# Fitting an antibody to a HicB-like antitoxin

How does an antibody grip a surface that is both acidic and greasy? This site on a bacterial HicB-like antitoxin sets helical glutamates beside hydrophobic side chains and exposed backbone. A binder must cover the nonpolar patches without stranding polar groups that give up their water.

Target sequence: MYVNYTVQIWKEDSQFVAHAIPLDVMSSGQTPEAARIALDEAVHLFLVTAASMGTLEEILEETGYKLQDGNWVSPDLVAIEKHFVTVGVS

Starting antibody Fv: VH: EVQLVESGGGLIQPGGSLRLSCAASGLTLSDNIMHWVRQAPGKGLEWVSVLYKKGDIAYADSVKGRFTISRNNSKNTLYLQMNSLRAEDTAIYYCARKLKYGPFSWGQGTLVTVSS VL: DIQMTQSPSSVSASVGDRVTITCRASQGILEGVAWYQQKPGKAPQLLIYAADKLESGVPPRFSGSGSGTDFTLTITSLQPEDFASYYCQQYFIGGSVTFGGGTKVEIK

The predicted pose of the binder on its target:
């Protein structure tokens, strides 16, 4: 059995932050690749810990995963967009 | 008090069909991950199928294509439709609820005998 | 699939004896193990979960231990009502839940 997830990486000051969607696991590193490696390690630990506690399937269902051919598949990502709004008071 | 009561077992010839029922009380089936597990006479426990809360399903390879798990939420009843039965399907069939901390809570079982 | 190898397949013991039953998982499963008691003609009943935690209402003479691949159920003072079969279960990977082959405990 495998579990897929989407990785989003952004820059914060002097480091990079990686976020696993929809699992909501995060890690950081000094490069995008370091953040990604740390994230994959953190996701693995998260999933095996949940499995040992008997909660893995509940977590996967609650976060929107579906079972396809014996594997848990995350929801399809349709878009990532940067939008702008001006904040002000007169 | 939570109870799981299986029914629908009996004697059937090879190639025949049976539908097992598991009536639940003290719990809501759609809020629980539900399993079927069987035990051949004098043998150990063998997992058969799971129905997840949101409708996802998995089967053991030995029954895939022949057995169908389902539920009726208004009747709070879990089902196992068994088609193309074979002698090796002879067993006590248990309905089980996965507890949130991992292990199972079991019904009393219903006997299915597949014999010429 | 994760295989659970349970031993012994049977044991004869006297009232008051210490009985030890083992399960070995084919891969690491941390503490994702339960133990069940099954009396003749009855459904399995949960004894131990998370390798070493007693289910409510289970007598303290039952204990579990282990982590990773090697797990043990111990009955420290066997009672006549403990005549039964015992099964380990891995619940680490759902949808392929796997049971040990069972151990029949017989009172001499």

All structures and binding outcomes here come from computation, and none from measurement. Numbering runs sequentially along each chain. Antibody residues carry VH or VL, and unlabelled residues belong to the target. Each trial alters the working design, the best one so far.

## CDR-H2 and the neighbouring loops

Q: What happens when the starting design takes VH p.Tyr52Phe and VL p.Gly95Ser?

A: The pair is predicted to boost binding, and both changes enter the working design. Without its hydroxyl, the VH 52 ring still rests on Glu57, Glu61 and Trp72 but leaves Leu67. VL Ser95, in CDR-L3, brushes Met1, Leu67 and Trp72 as well as the Glu57 that glycine grazed. VH Asp56 gains contact with Glu61 and Trp72, while VH Lys98 loses its salt bridge to Glu58. Neither change can be credited alone.

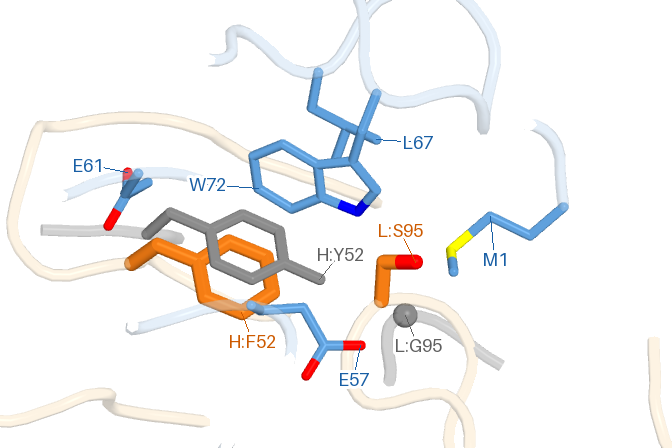
VH p.Tyr52Phe and VL p.Gly95Ser near target Met1, Glu57, Glu61, Leu67 and Trp72, with old side chains gray, new ones orange and target residues blue. Dashes in these pictures mark polar contacts in a single prediction; the text goes by what most predictions agree on, which may be fewer bonds.

Q: How do VH p.Phe52Met and VH p.Tyr101Ile fare?

A: They are predicted to diminish binding. VH Met52 keeps the ring's partners, and VH 101, in CDR-H3, only grazes Met53 either way. VH Asp56 loses its recent gains. A flexible chain may cover this surface less well than a flat ring.

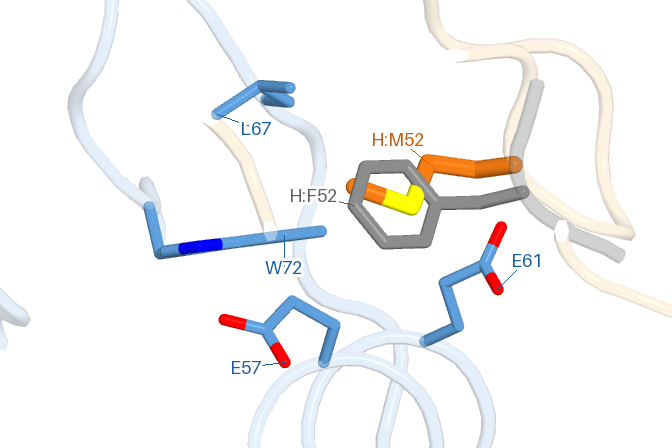
VH p.Phe52Met beside target Glu57, Glu61, Leu67 and Trp72.

Q: What follows from VL p.Gly32Asp with VL p.Phe92Leu?

A: Binding is predicted to diminish sharply, and no reliable pose emerges. In the working design, VL Phe92 covers Val48, Ala51 and Ser52, while VL Gly32 lies just against Ser52. Shrinking the hydrophobic cover or placing a charge beside it could each be costly.

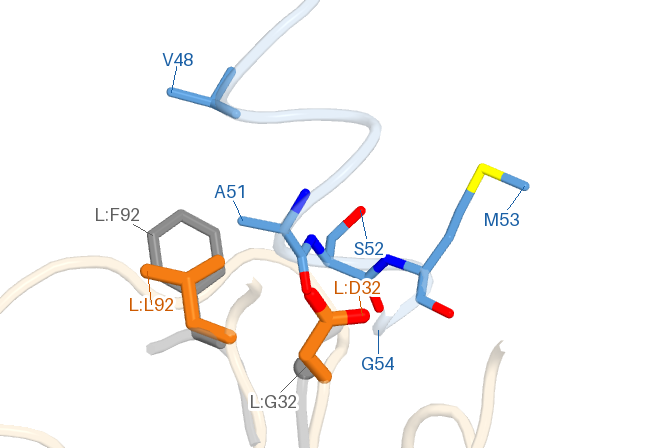
VL p.Phe92Leu and VL p.Gly32Asp, overlaid on the earlier pose, near target Val48, Ala51 and Ser52.

Q: And VH p.Ile57Tyr with VL p.Tyr91Gln?

A: These are predicted to diminish binding greatly. VH 57 remains at the fringe of Leu67. VL Tyr91 lay against Gly54, whereas glutamine finds no lasting partner. Glycine leaves backbone exposed for a ring to cover, so losing that ring is the likelier cause.

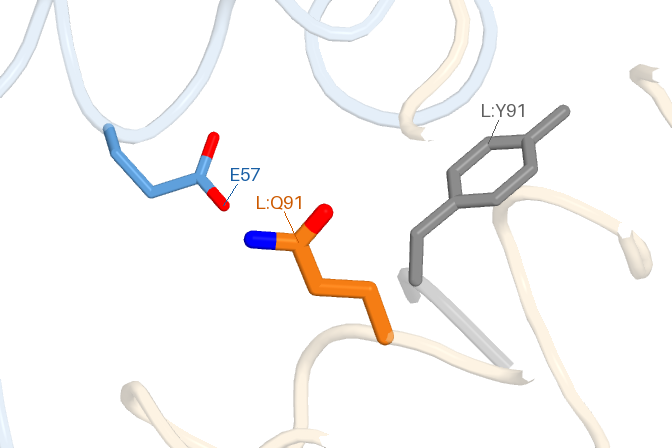
VL p.Tyr91Gln, with the old binder overlaid on the new pose, near target Glu57.

Q: What is the effect of VH p.Gly102Ile plus VL p.Ile93Leu?

A: The prediction is heavily diminished binding, without a dependable pose. VH Gly102 skirted Met53 and Gly54, and VL Ile93 leaned on Met1. A branched side chain may not fit where glycine brought CDR-H3 near the target.

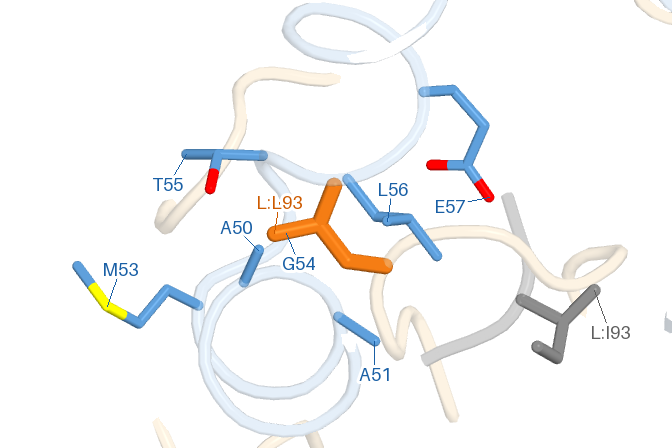
VL p.Ile93Leu, overlaid on the earlier pose, near target Ala51, Gly54 and Glu57.

Q: Where does VH p.Phe52Tyr with VL p.Tyr91Met lead?

A: It leads to a large predicted drop in binding. VH Tyr52 regains Leu67, but VL Met91 makes no stable contact in place of the ring on Gly54. Hydrophobicity alone seems insufficient at VL 91.

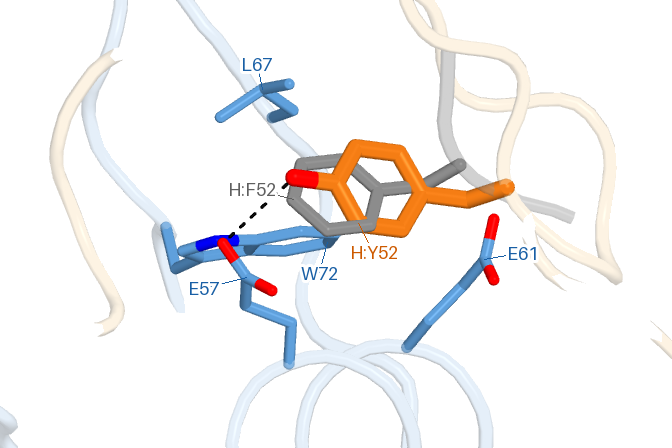
VH p.Phe52Tyr beside target Glu57, Glu61, Leu67 and Trp72.

Q: What do VH p.Lys53Arg and VL p.Gly94Ser do?

A: Together they are predicted to diminish binding. Arginine trades lysine's salt bridge with Glu58 for bridges to Glu61 and Glu62. VL Ser94 keeps the backbone hydrogen bond to Glu57 and also presses against that residue, while VH Asp56 withdraws from Glu61. Exposed salt bridges compete with water, so adding them need not pay.

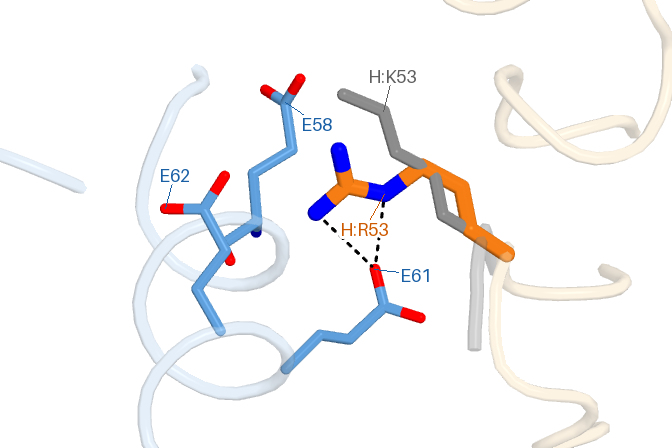
VH p.Lys53Arg among target Glu58, Glu61 and Glu62.

## The rim and the Glu57 region

Q: How does the design respond to VH p.Ala58Asp and VL p.Glu31Tyr?

A: Its binding is predicted to diminish steeply. Both positions go from glancing contact to closer packing, VH Asp58 on Leu67 and VL Tyr31 on Ser52. A carboxylate against leucine may lose water without gaining a partner, though the tyrosine could also be responsible.

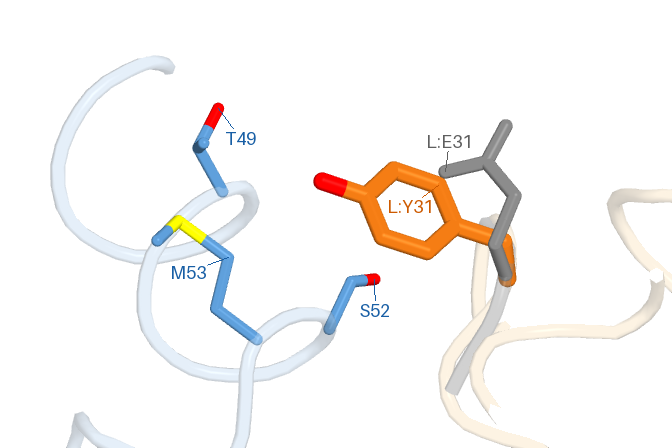
VL p.Glu31Tyr near target Thr49, Ser52 and Met53.

Q: What if VH p.Phe52Tyr accompanies VL p.Gly94Ser?

A: This combination is predicted to diminish binding severely, leaving no trustworthy pose. Each change has appeared in a well-defined complex, so earlier contacts do not explain the result. Both positions adjoin Glu57, and enlarging them together might crowd it.

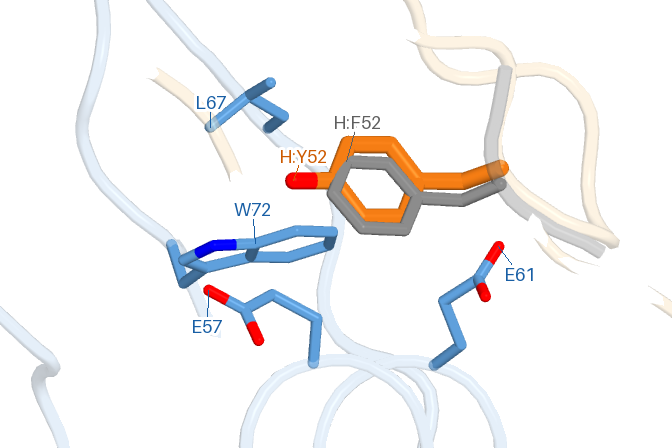
VH p.Phe52Tyr shown with target Glu57, Glu61, Leu67 and Trp72.

Q: What comes of VH p.Phe52Lys and VL p.Glu31Asn?

A: Predicted binding diminishes drastically, and the pose is uncertain. Lysine might seem suited to Glu57 and Glu61, but it removes the ring that covered them and Trp72. VL Glu31 only skimmed Ser52, though its replacement may contribute too.

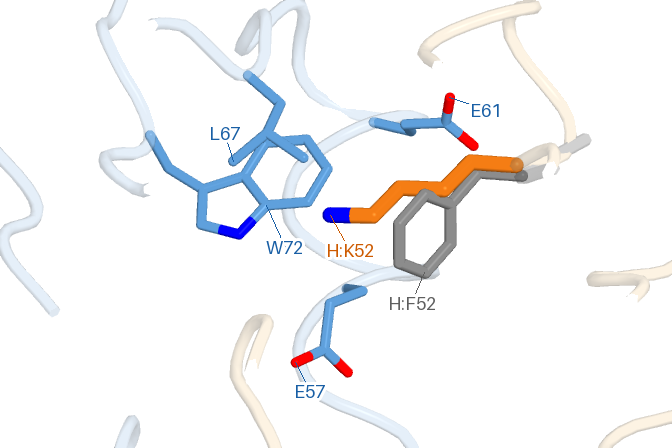
VH p.Phe52Lys, overlaid on the earlier pose, near target Glu57, Glu61, Leu67 and Trp72.

Q: How does VH p.Phe52Tyr perform alongside VL p.Ile93Leu?

A: The two are predicted to diminish binding. Tyrosine reaches Leu67 and leucine retains Met1, while VH Asp56 loses its hydrogen bond to Glu61 and its packing there and on Trp72. Since VL Leu93 permits a pose here, VH Ile102 looks the likelier reason it was lost earlier.

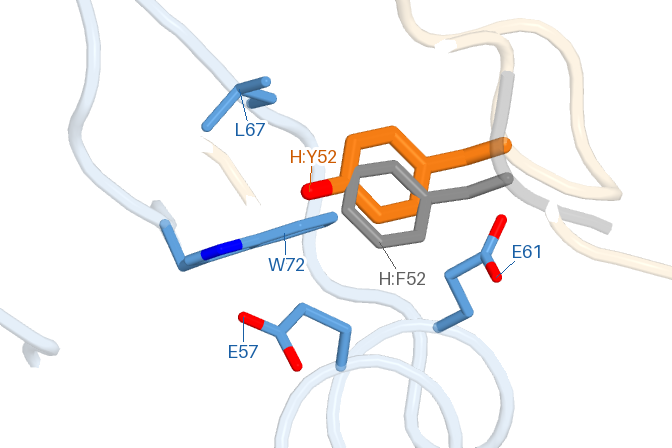
VH p.Phe52Tyr next to target Glu57, Glu61, Leu67 and Trp72.

## The light-chain loops and CDR-H3

Q: What results from VL p.Ile29Thr and VL p.Glu31Asn, both in CDR-L1?

A: A much diminished binding strength is predicted. VL Thr29 loses isoleucine's faint touch on Ser52, which VL Asn31 retains. More tellingly, VL Phe92 lifts off Val48 and Ser52, a loss that new contacts elsewhere apparently cannot offset. The isoleucine may support the loops from within.

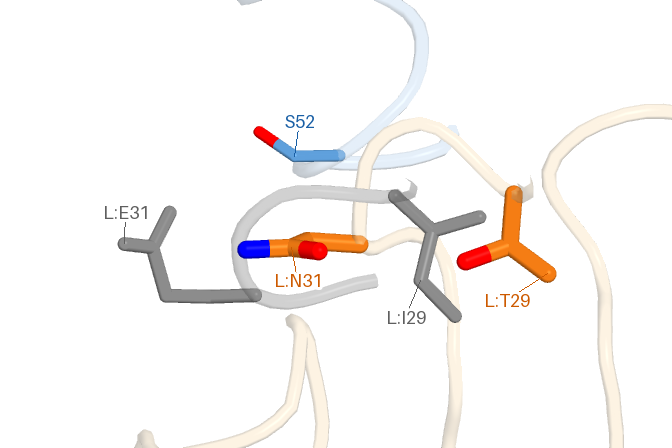
VL p.Glu31Asn and VL p.Ile29Thr near target Ser52.

Q: What about VH p.Phe52Tyr with VL p.Leu30Tyr?

A: This pairing is predicted to boost binding, and both changes join the working design. VL Leu30 packed against Val48 and Ser52; tyrosine keeps Val48 and hydrogen-bonds to His44. VH Tyr52 regains Leu67 and hydrogen-bonds to Glu57. Each ring thus combines packing with a satisfied hydroxyl. VH Lys98 and VH Tyr101 also settle onto Gly54 and Met53, respectively. Because VH Tyr52 accompanied losses with other partners, VL Tyr30 plausibly drives the gain, but it is never tested alone.

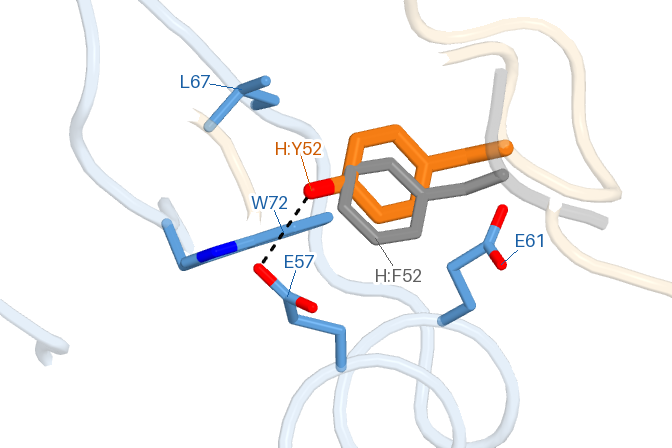
VH p.Phe52Tyr with target Glu57, Glu61, Leu67 and Trp72.

Q: How do VL p.Tyr91Leu and VL p.Ser95Asn compare with this working design?

A: They are predicted to diminish binding substantially. VL Tyr91 now packs against Ser52 and Gly54 and hydrogen-bonds to the Ser52 backbone, whereas leucine merely brushes Ala51 and Gly54. VL Asn95 keeps Leu67 but loses serine's backbone bond to Glu57. CDR-H3 also loses contacts along Met53 to Thr55, suggesting that the disturbance spreads.

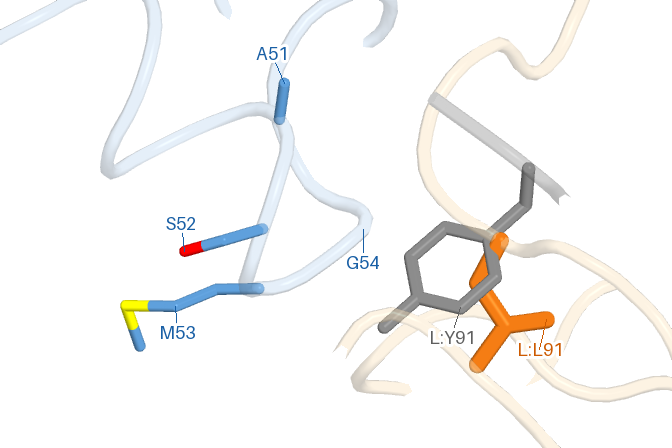
VL p.Tyr91Leu near target Ala51, Ser52, Met53 and Gly54.

Q: What happens with VH p.Leu99Tyr and VL p.Gly32Phe?

A: Binding is expected to diminish greatly, and no convincing pose forms. VH Leu99 grazed Gly54, and VL Gly32 grazed Ala51 and Ser52. Light contact need not mean spare room, and either new ring may obstruct the approach.

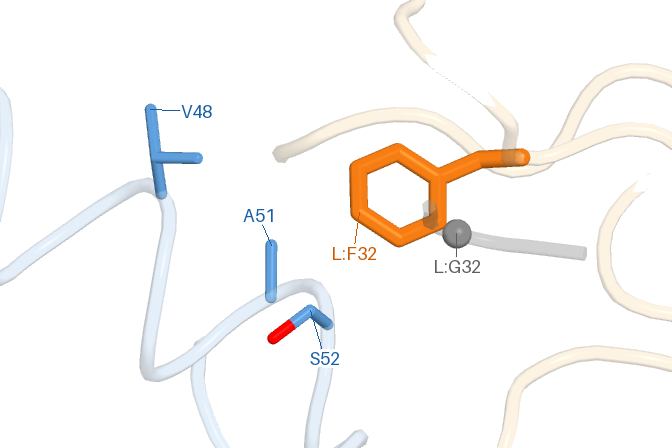
VL p.Gly32Phe, shown with target Val48, Ala51 and Ser52.

Q: And with VH p.Gly102Asn and VL p.Gly94Tyr?

A: Predicted binding diminishes sharply, with no credible pose. Both glycines made hydrogen bonds through their backbones, VH Gly102 to the Met53 backbone and VL Gly94 to Glu57. Side chains here probably crowd the target or disfavor the loop shapes those bonds require.

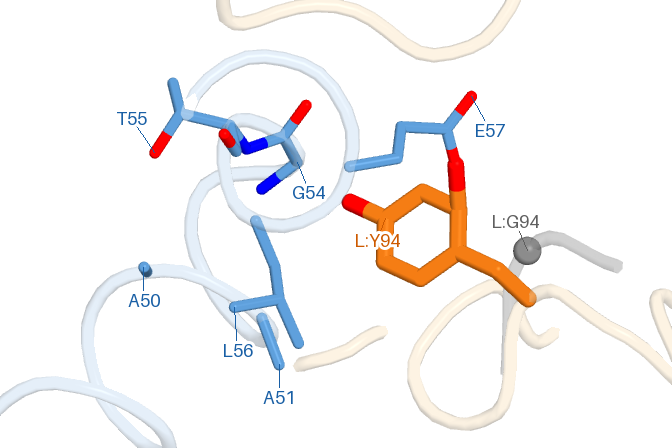
VL p.Gly94Tyr, shown with target Ala51, Gly54 and Glu57.

Q: What is the outcome of VL p.Tyr91Ala with VL p.Phe92Leu?

A: These changes are predicted to diminish binding by a wide margin. Alanine keeps none of tyrosine's hold on Ser52 and Gly54. VL Leu92 shifts toward those residues, abandoning Val48 and Ala51, where phenylalanine sat. One aliphatic side chain apparently cannot cover for two rings.

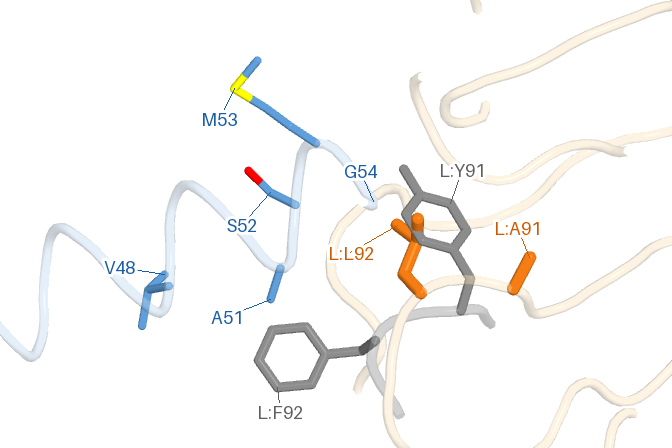
VL p.Phe92Leu and VL p.Tyr91Ala near target Val48, Ala51, Ser52 and Gly54.

## The whole interface

The best design overall carries VL p.Leu30Tyr and VL p.Gly95Ser, with VH 52 back at its original tyrosine. Its modelled interface is confident, and it is predicted to bind far better than the starting antibody.

Final sequence: VH: EVQLVESGGGLIQPGGSLRLSCAASGLTLSDNIMHWVRQAPGKGLEWVSVLYKKGDIAYADSVKGRFTISRNNSKNTLYLQMNSLRAEDTAIYYCARKLKYGPFSWGQGTLVTVSS VL: DIQMTQSPSSVSASVGDRVTITCRASQGIYEGVAWYQQKPGKAPQLLIYAADKLESGVPPRFSGSGSGTDFTLTITSLQPEDFASYYCQQYFIGSSVTFGGGTKVEIK

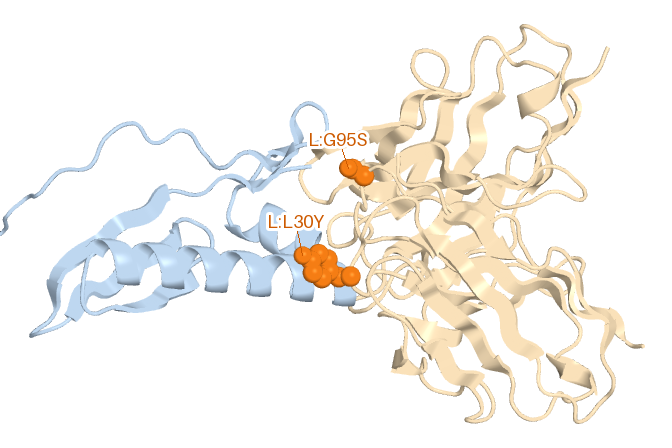
The final complex, with the target pale blue, the binder pale orange and side chains that differ from the start as orange spheres.

The predictions favor aromatic cover at the main contacts: VL Tyr30 on Val48 and reaching His44, VL Tyr91 over Ser52 and Gly54, VL Phe92 on Val48 and Ala51, and a ring at VH 52 across Glu57, Glu61 and Trp72. Tyrosine seems most useful where its hydroxyl finds a partner.

Around those rings, the favored design keeps glycine at VL 32, VL 94 and VH 102, and serine at VL 95, whose backbone bonds to Glu57. VH Lys53 and VH Lys54 face the acidic helix, while VH Asp56 and VH Lys98 bond to the backbones of Leu67 and Gly54, respectively.

Since changes came in pairs, individual penalties remain inferences. The predictions nevertheless argue against replacing the rings with nonaromatic side chains, enlarging those glycines, making VL 29 polar or pressing a charge against Leu67. Extra salt bridges alone do not promise stronger predicted binding.